Client: The target is the mRNA-degrading endonuclease toxin of a MazEF toxin-antitoxin module from Actinomycetes.

Target sequence: MTKFARGQVWRADVPFNDEPAAGKYRPVVVIGISKFGNDEDGVLLVVPVTSFGDGGSPRNGDVVIDDHSQAGLKGRSWARARRLWGLSPRALDAQKGSTGTVSPEVMSAILTEVEKLF

Starting nanobody, numbered sequentially along the chain: QVQLVESGGGSVQAGGSLRLSCAASGVTSRIYQMGWFRQAPGKQREFVAAILIPLRRTYYADSVKGRFTITRDNAKNTMYLQMDSLKPEDTAVYYCNAQRLTRGGSDADYWGQGTQVTVSS

Modelled complex:
Amino acid sequence: MTKFARGQVWRADVPFNDEPAAGKYRPVVVIGISKFGNDEDGVLLVVPVTSFGDGGSPRNGDVVIDDHSQAGLKGRSWARARRLWGLSPRALDAQKGSTGTVSPEVMSAILTEVEKLF
Amino acid sequence: QVQLVESGGGSVQAGGSLRLSCAASGVTSRIYQMGWFRQAPGKQREFVAAILIPLRRTYYADSVKGRFTITRDNAKNTMYLQMDSLKPEDTAVYYCNAQRLTRGGSDADYWGQGTQVTVSS
Repeated sequence: MTKFARGQVWRADVPFNDEPAAGKYRPVVVIGISKFGNDEDGVLLVVPVTSFGDGGSPRNGDVVIDDHSQAGLKGRSWARARRLWGLSPRALDAQKGSTGTVSPEVMSAILTEVEKLF
Repeated sequence: QVQLVESGGGSVQAGGSLRLSCAASGVTSRIYQMGWFRQAPGKQREFVAAILIPLRRTYYADSVKGRFTITRDNAKNTMYLQMDSLKPEDTAVYYCNAQRLTRGGSDADYWGQGTQVTVSS
């Protein structure tokens, strides 16, 4: 199983309808890793990503991802940092690995918006 | 930069109850998880319970579900573990843990010094 790290992009079902144009199975960025023992137990803290090509638009608090190829994304996208949620690492067992990683600059911007939820 | 102080440990008979407290002080902004782990002599440290703070969700190890309850007093940055129906197998040093988001490549992880819980049969 692949070890998880902050900034990695995976795909997952988003458990809320925050962007109807994007559907529910979308990229997510790993923000934090809550470990309860080994790397496969615990909770991944994630934020959902939407592509500009899906027809929605970013809202206040969203973070645009212009470096989309490094992240394994098809085009320009945004992360909805204020929709942080918890994902079991085991929900990702069928995936062979992350699709890529957001840049440190994007990660820093996401963390700035996530800190506002505390 | 975060200090965690546990209290409430002690000795009880099987079937009894204890309530542990963990007070967090220092730079407590961006703490996203607080939790309890325990370690019995000769065993690996194991997870007991956690609260994921911005998610407002609680998680429990299977061995304690239905017997232990984790709660948090938001105003005091204090987390509690109510331990009911205690068994001798719950005997361990209990450690409070907090994880804080940082701007660096990894999160900061903080541990208390531990409090002993002893459950006699």

All structures and binding effects here are computed predictions, not experimental measurements.

How does Pro54Thr/Arg103Gln/Asp107Ile, in CDR2 and CDR3, fare?

Consultant: It ranks far lower than the starting design, our reference. Pro54 sits against target Leu84 and Phe118, while Arg103 and Asp107 form salt bridges with target Glu115 and Arg6. The variant has no reliable pose. Losing both charges may matter, but no single swap can be blamed.

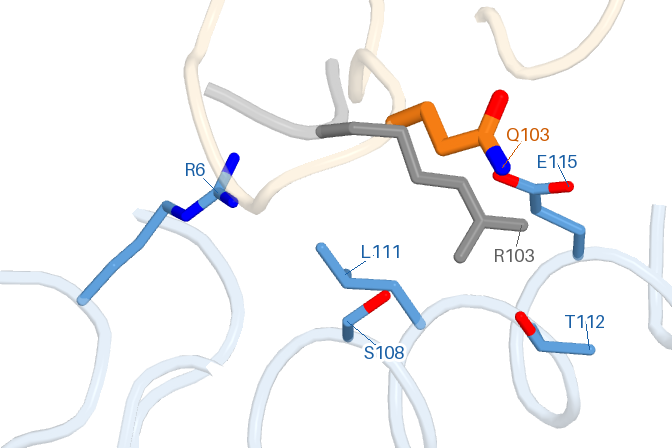
Arg103Gln, overlaid on the reference pose near target Ser108, Thr112 and Glu115, with the old side chain gray, the new one orange and target residues blue. The close-ups each come from a single predicted structure, whose polar contacts are dashed; the text counts only contacts that most of the models share.

Client: What about Tyr59Val/Thr102Asp, in the same loops?

Consultant: The ranking is about unchanged. The smaller Val59 keeps target Phe36 but loses Val43. Asp102 retains the hydrogen bond to target Arg6, which uses the binder's backbone and so probably tolerates different side chains.

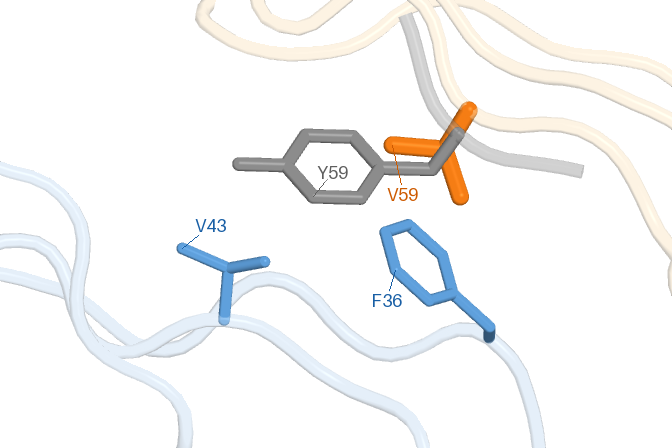
Tyr59Val beside target Phe36 and Val43.

Client: And Ala50Thr in CDR2 with Arg103Ile in CDR3?

Consultant: The predicted effect is neutral. Either residue at 50 touches target Phe36. Ile103 trades arginine's salt bridge and hydrogen bonds to target Ser108 and Thr112 for packing against Met107 and Ser108, which may compensate.

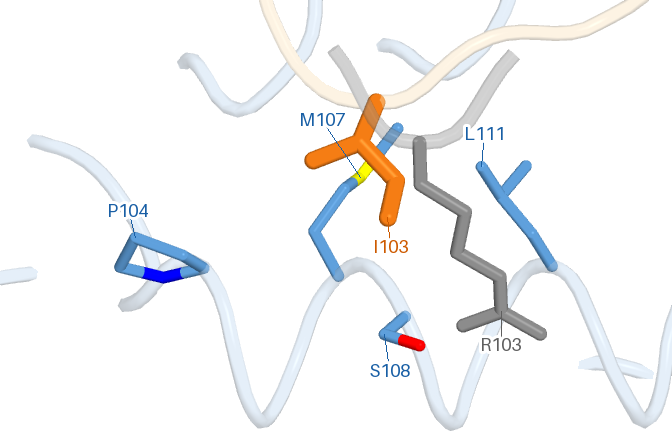
Arg103Ile near target Met107 and Ser108, with the old binder overlaid on the new pose.

Client: What does Arg30Glu/Arg57Phe do in CDR1 and CDR2?

Consultant: Its predicted effect is strongly negative, and no dependable pose emerges. Arg30 lies against target Phe118 and pairs with Glu115, so a glutamate there could be repelled. Arg57 has no stable contact in the reference, though its swap may contribute.

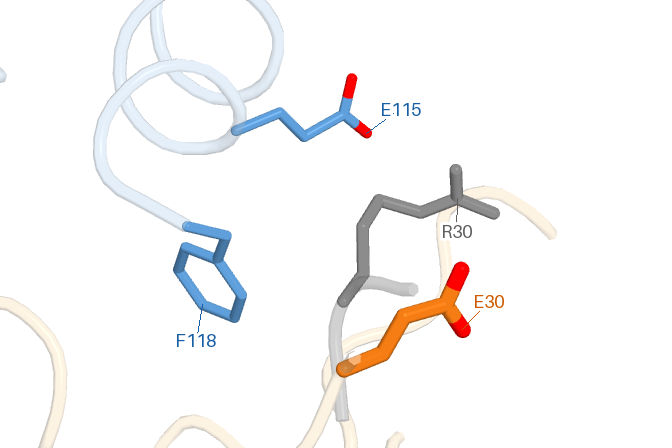
Arg30Glu beside target Glu115 and Phe118.

Client: How about Leu55Asn/Thr102Glu/Arg103Leu, across CDR2 and CDR3?

Consultant: That ranks lower. Leu55 nestles against target Leu45, Leu84 and Trp85, whereas polar Asn55 only grazes the last two. Glu102 keeps the backbone bond, and Leu103 exchanges polar bonds for packing on target Leu111 and Glu115. Lost hydrophobic contact at 55 is one plausible cost.

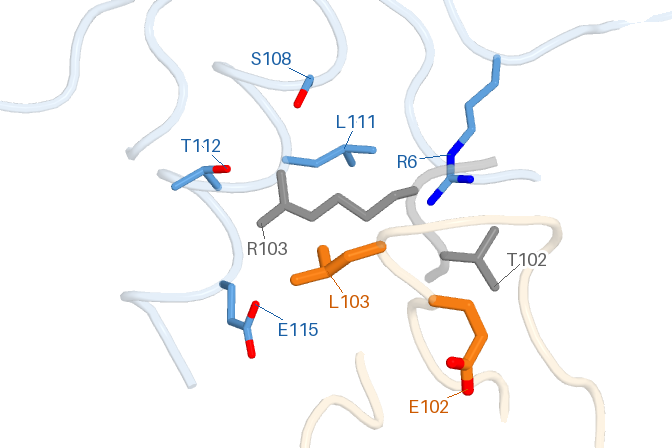
Arg103Leu and Thr102Glu with target Arg6, Leu111 and Glu115.

Client: What happens with Ile31Asn/Ser106Gly, in CDR1 and CDR3?

Consultant: It ranks much lower and cannot be placed confidently. In the reference, binder Ile31 merely brushes target Phe118, as Ser106 does target Arg6, so the contacts don't explain the drop.

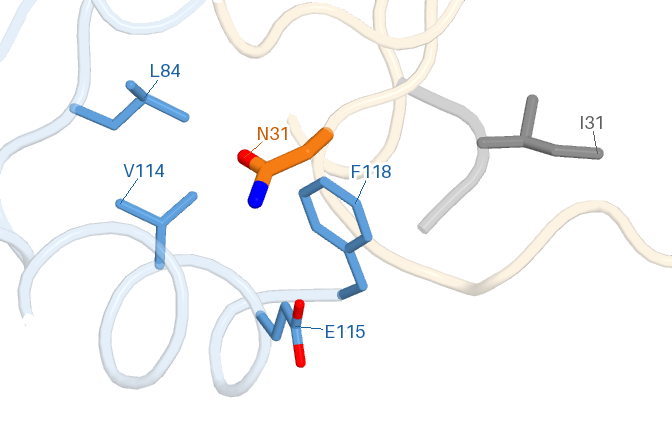
Ile31Asn overlaid on the reference pose, near target Leu84 and Phe118.

Client: And Tyr59Asp in CDR2 with Asp107Tyr in CDR3?

Consultant: The predicted effect is sharply negative, with no trustworthy pose. Asp59 puts a charge where tyrosine meets hydrophobic target Phe36 and Val43, and Tyr107 cannot form the salt bridge to target Arg6. Either could hurt.

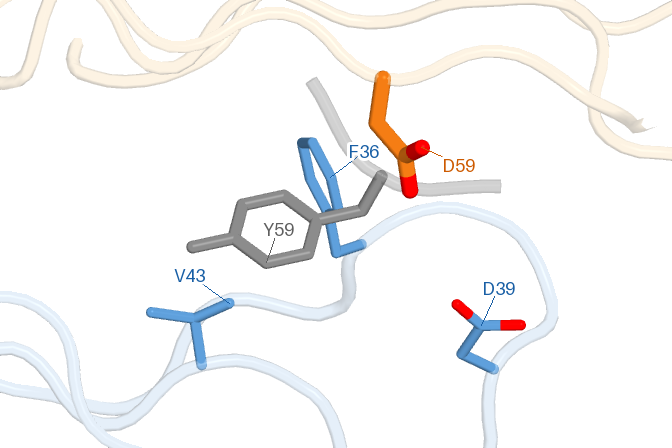
Tyr59Asp with target Phe36, Asp39 and Val43.

Client: Where does Leu101Arg/Asp107Lys, both in CDR3, rank?

Consultant: Far lower, again without a reliable pose. Leu101 rests on target Leu111 and Phe118, an oily surface unlikely to suit arginine. Lys107 replaces the partner of target Arg6 with a like charge, suggesting repulsion.

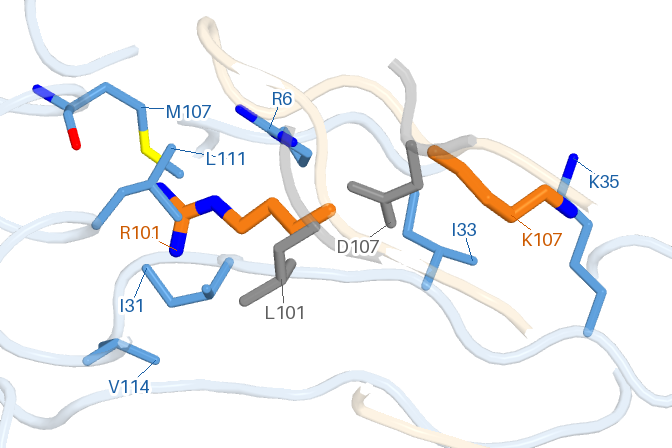
Leu101Arg/Asp107Lys overlaid on the reference pose, near target Arg6, Lys35 and Leu111.

Client: What about Ile31Tyr/Ser106Phe, in CDR1 and CDR3?

Consultant: It ranks lower. The rings only skim target Phe118 and Arg6, like the residues they replace, and binder Arg30 loses its packing against target Glu115. The added bulk appears to gain nothing.

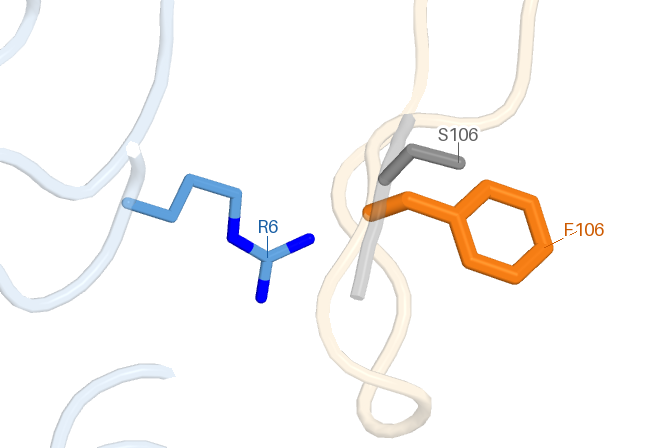
Ser106Phe near target Arg6.

Client: How does Tyr32Ile/Asp109Asn, in those same loops, compare?

Consultant: It ranks higher and becomes the reference. Ile32 gives up tyrosine's hydrogen bond to the backbone of target Ile33, but keeps Leu45 and Phe118 and adds Leu84. A branched hydrophobic side chain may fit that patch better. Asn109 lightly touches target Ile33 and Ser34, where aspartate has no steady contact, so either swap could contribute.

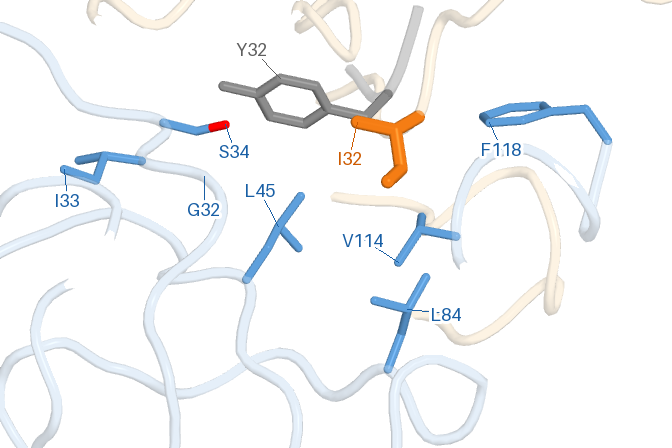
Tyr32Ile among target Ile33, Leu45, Leu84 and Phe118.

Client: From there, what does Gln99Leu/Thr102Val do in CDR3?

Consultant: It leaves the ranking about level, so neither swap is kept. Leu99 replaces a hydrogen bond to the backbone of target Ile33 with packing on Gly32 and Ile33, perhaps an even trade. Val102 preserves the backbone bond to target Arg6.

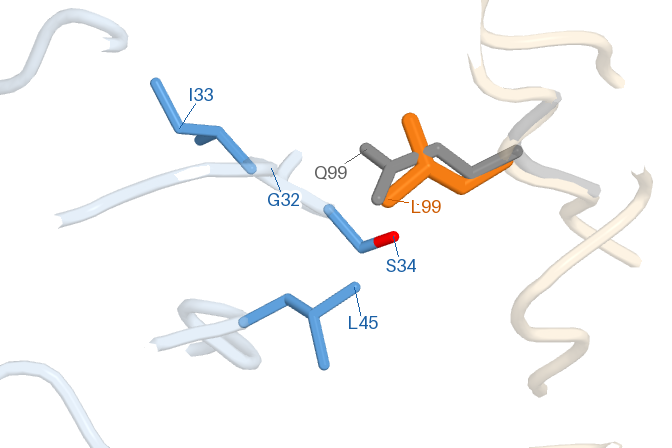
Gln99Leu beside target Gly32 and Ile33.

Client: And Arg30Val/Arg103Thr, in CDR1 and CDR3?

Consultant: The predicted effect is negative. Both salt bridges to target Glu115 disappear. Val30 still meets target Phe118, but the short Thr103 loses arginine's contacts along the target helix carrying Ser108 and Thr112. Unlike isoleucine earlier, it offers no replacement packing, which may matter.

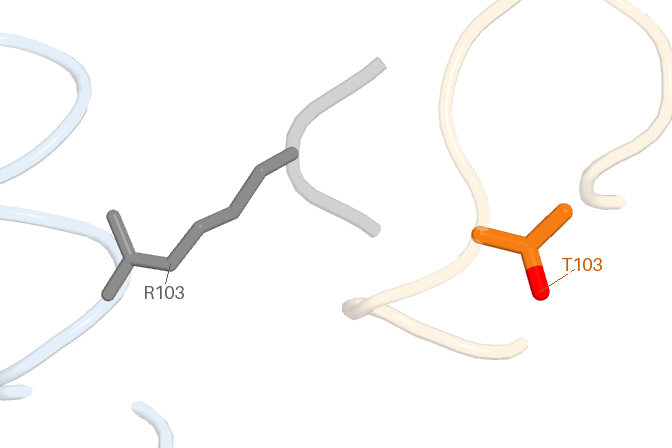
Arg103Thr, with the old binder overlaid on the new pose and no target residue close enough to draw.

Client: What about Arg30Gly in CDR1 with Gln99Leu/Asn109Asp in CDR3?

Consultant: It ranks about the same, and the reference stands. Gly30 loses the salt bridge and hardly reaches target Phe118. Leu99 lies along target Gly32, Ile33 and Ser34, while Asp109 remains peripheral. Arg30 thus seems dispensable in this combination, possibly because the new packing offsets its loss.

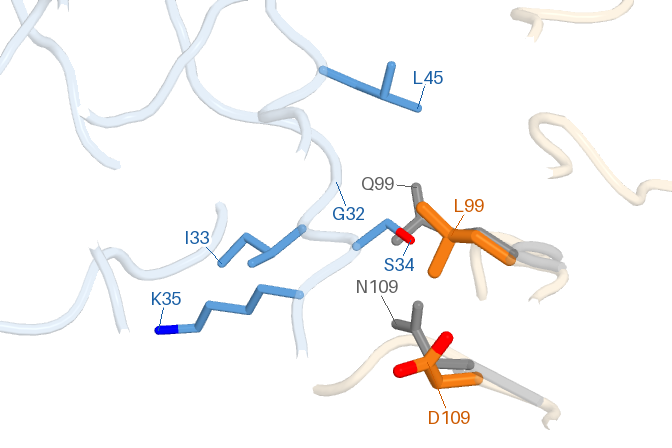
Gln99Leu/Asn109Asp with target Gly32, Ile33, Ser34 and Lys35.

Client: How does Arg30Met/Gln99Asn, at two of those positions, do?

Consultant: This variant ranks lower. Met30 keeps the packing on target Glu115 and Phe118 without the salt bridge, and Asn99 still bonds to the backbone of target Ile33. Here the lost charge pair may go uncompensated.

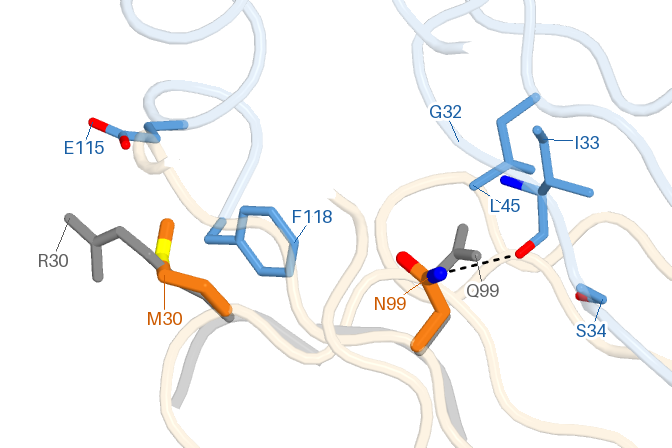
Arg30Met/Gln99Asn with target Ile33, Glu115 and Phe118.

Client: What comes of Leu52Asp/Leu55Phe in CDR2?

Consultant: A large negative predicted effect. Both leucines contact target Leu84 in the reference. Phe55 keeps that contact and adds target Leu117, but Asp52 only grazes target Leu45, Trp85 and Gly86, where a charge is probably unwelcome. Farther away, binder Asp107 loses its salt bridge to target Arg6.

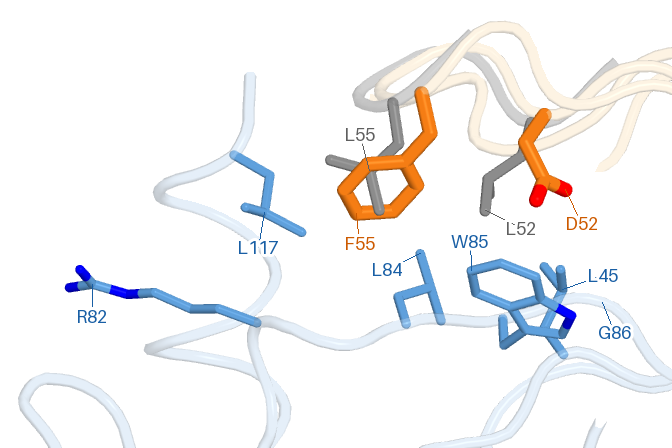
Leu52Asp/Leu55Phe among target Leu45, Leu84, Trp85 and Leu117.

Client: And Thr58Ala/Gln99Leu, in CDR2 and CDR3?

Consultant: The predicted effect is positive, and both swaps join the reference. Leu99 again trades its hydrogen bond for packing on target Gly32 and Ile33. Binder Leu52 gains target Leu45, and binder Asn97 bonds to target Ser34. Neither residue at 58 makes a steady contact, and earlier Leu99 variants are neutral, so the contacts don't fully explain the gain.

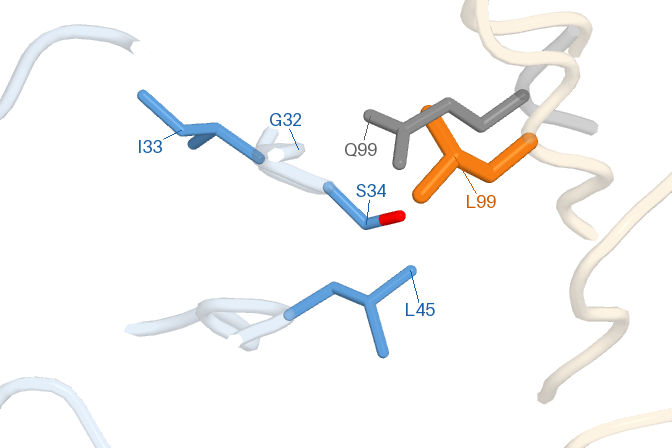
Gln99Leu with target Gly32, Ile33, Ser34 and Leu45.

Client: What about Leu52Tyr in CDR2 with Leu101Phe/Thr102Val in CDR3?

Consultant: It ranks far lower. Tyr52 exchanges target Leu45 for Trp85, and Phe101 leaves target Ile31 while reaching Val114 and Glu115. The pose shifts, and the backbone bond to target Arg6 passes from binder position 102 to 103. The larger rings may push the binder out of place.

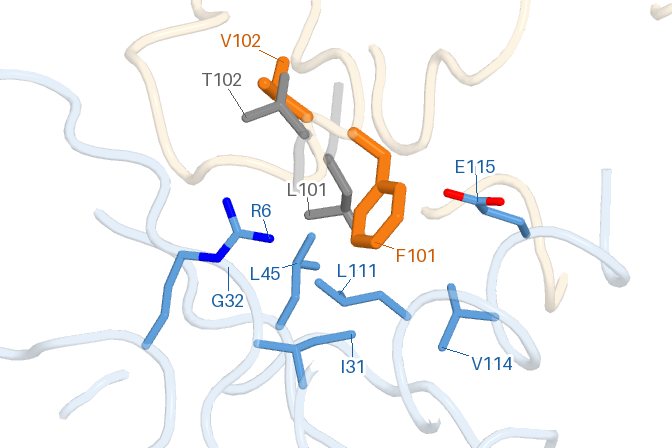
Leu101Phe/Thr102Val near target Arg6, Leu111, Val114 and Glu115.

Client: And Leu52Phe/Leu101Pro, in the same loops?

Consultant: The predicted effect is strongly negative. Phe52 retains leucine's contacts with target Leu45 and Leu84, but Pro101 scarcely reaches target Ile31 and Leu111, which Leu101 covers. Proline also constrains the backbone, making it a likely culprit, though the swaps aren't separated.

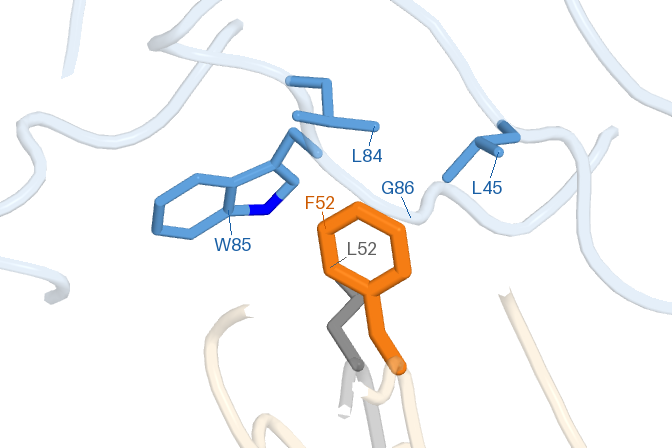
Leu52Phe beside target Leu45, Leu84 and Trp85.

Client: How does Gln33Asn in CDR1 with Thr102Val/Ser106Gly in CDR3 fare?

Consultant: It ranks higher and becomes the reference. Binder position 33 stays marginal, Val102 keeps the backbone bond to target Arg6, and 106 has no steady contact either way. Elsewhere, Asn109 gains a hydrogen bond to the backbone of target Lys35, and binder Glu46 no longer sits near like-charged target Asp41. The benefit may therefore be indirect.

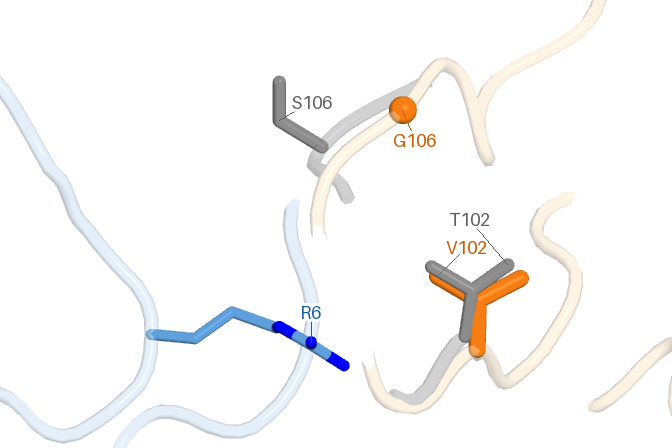
Thr102Val/Ser106Gly near target Arg6.

Client: Which design is best overall?

Consultant: That one, carrying Tyr32Ile/Gln33Asn/Thr58Ala/Gln99Leu/Thr102Val/Ser106Gly/Asp109Asn. It ranks far higher than the start, and its interface is predicted with confidence.

Final sequence: QVQLVESGGGSVQAGGSLRLSCAASGVTSRIINMGWFRQAPGKQREFVAAILIPLRRAYYADSVKGRFTITRDNAKNTMYLQMDSLKPEDTAVYYCNALRLVRGGGDANYWGQGTQVTVSS

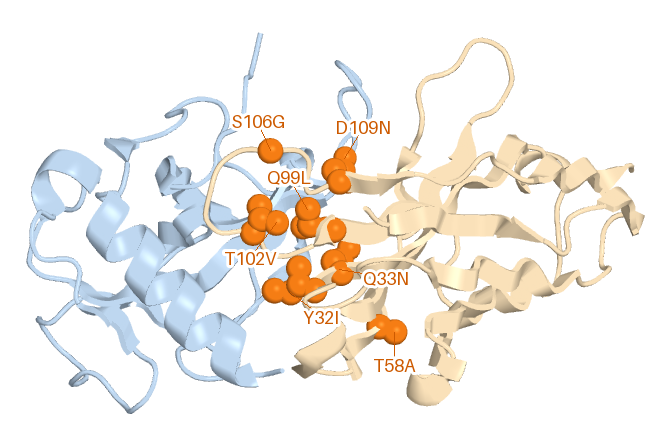
The whole final complex, with the target pale blue, the binder pale orange and side chains that differ from the start as orange spheres.

Client: So what does this target want from a binder?

Consultant: The predictions favor medium-sized aliphatic side chains on its hydrophobic surface. Binder Ile32, Leu52, Pro54 and Leu55 together cover target Leu45, Leu84, Trp85, Leu117 and Phe118. Leu99 lies on target Gly32, Ile33 and Leu45, and Leu101 on target Leu111 and Val114. The framework contributes too, with binder Phe37, Gln44, Arg45, Phe47 and Trp111 lining the target stretch from Ser34 to Val43.

Around that core, they favor polar partners: Arg103 for target Ser108, Thr112 and Glu115, and the CDR3 backbone at 102 and 104 for target Arg6. Position 102 accepts several side chains, while Arg30 and Arg103 appear replaceable when new packing compensates.

They disfavor charges at the hydrophobic contacts, rings at 52 or 101, and removing both of those arginines together. Every variant replacing binder Ile31, Leu55 or Asp107 also ranks lower. Because the swaps come in combinations, these preferences remain inferences.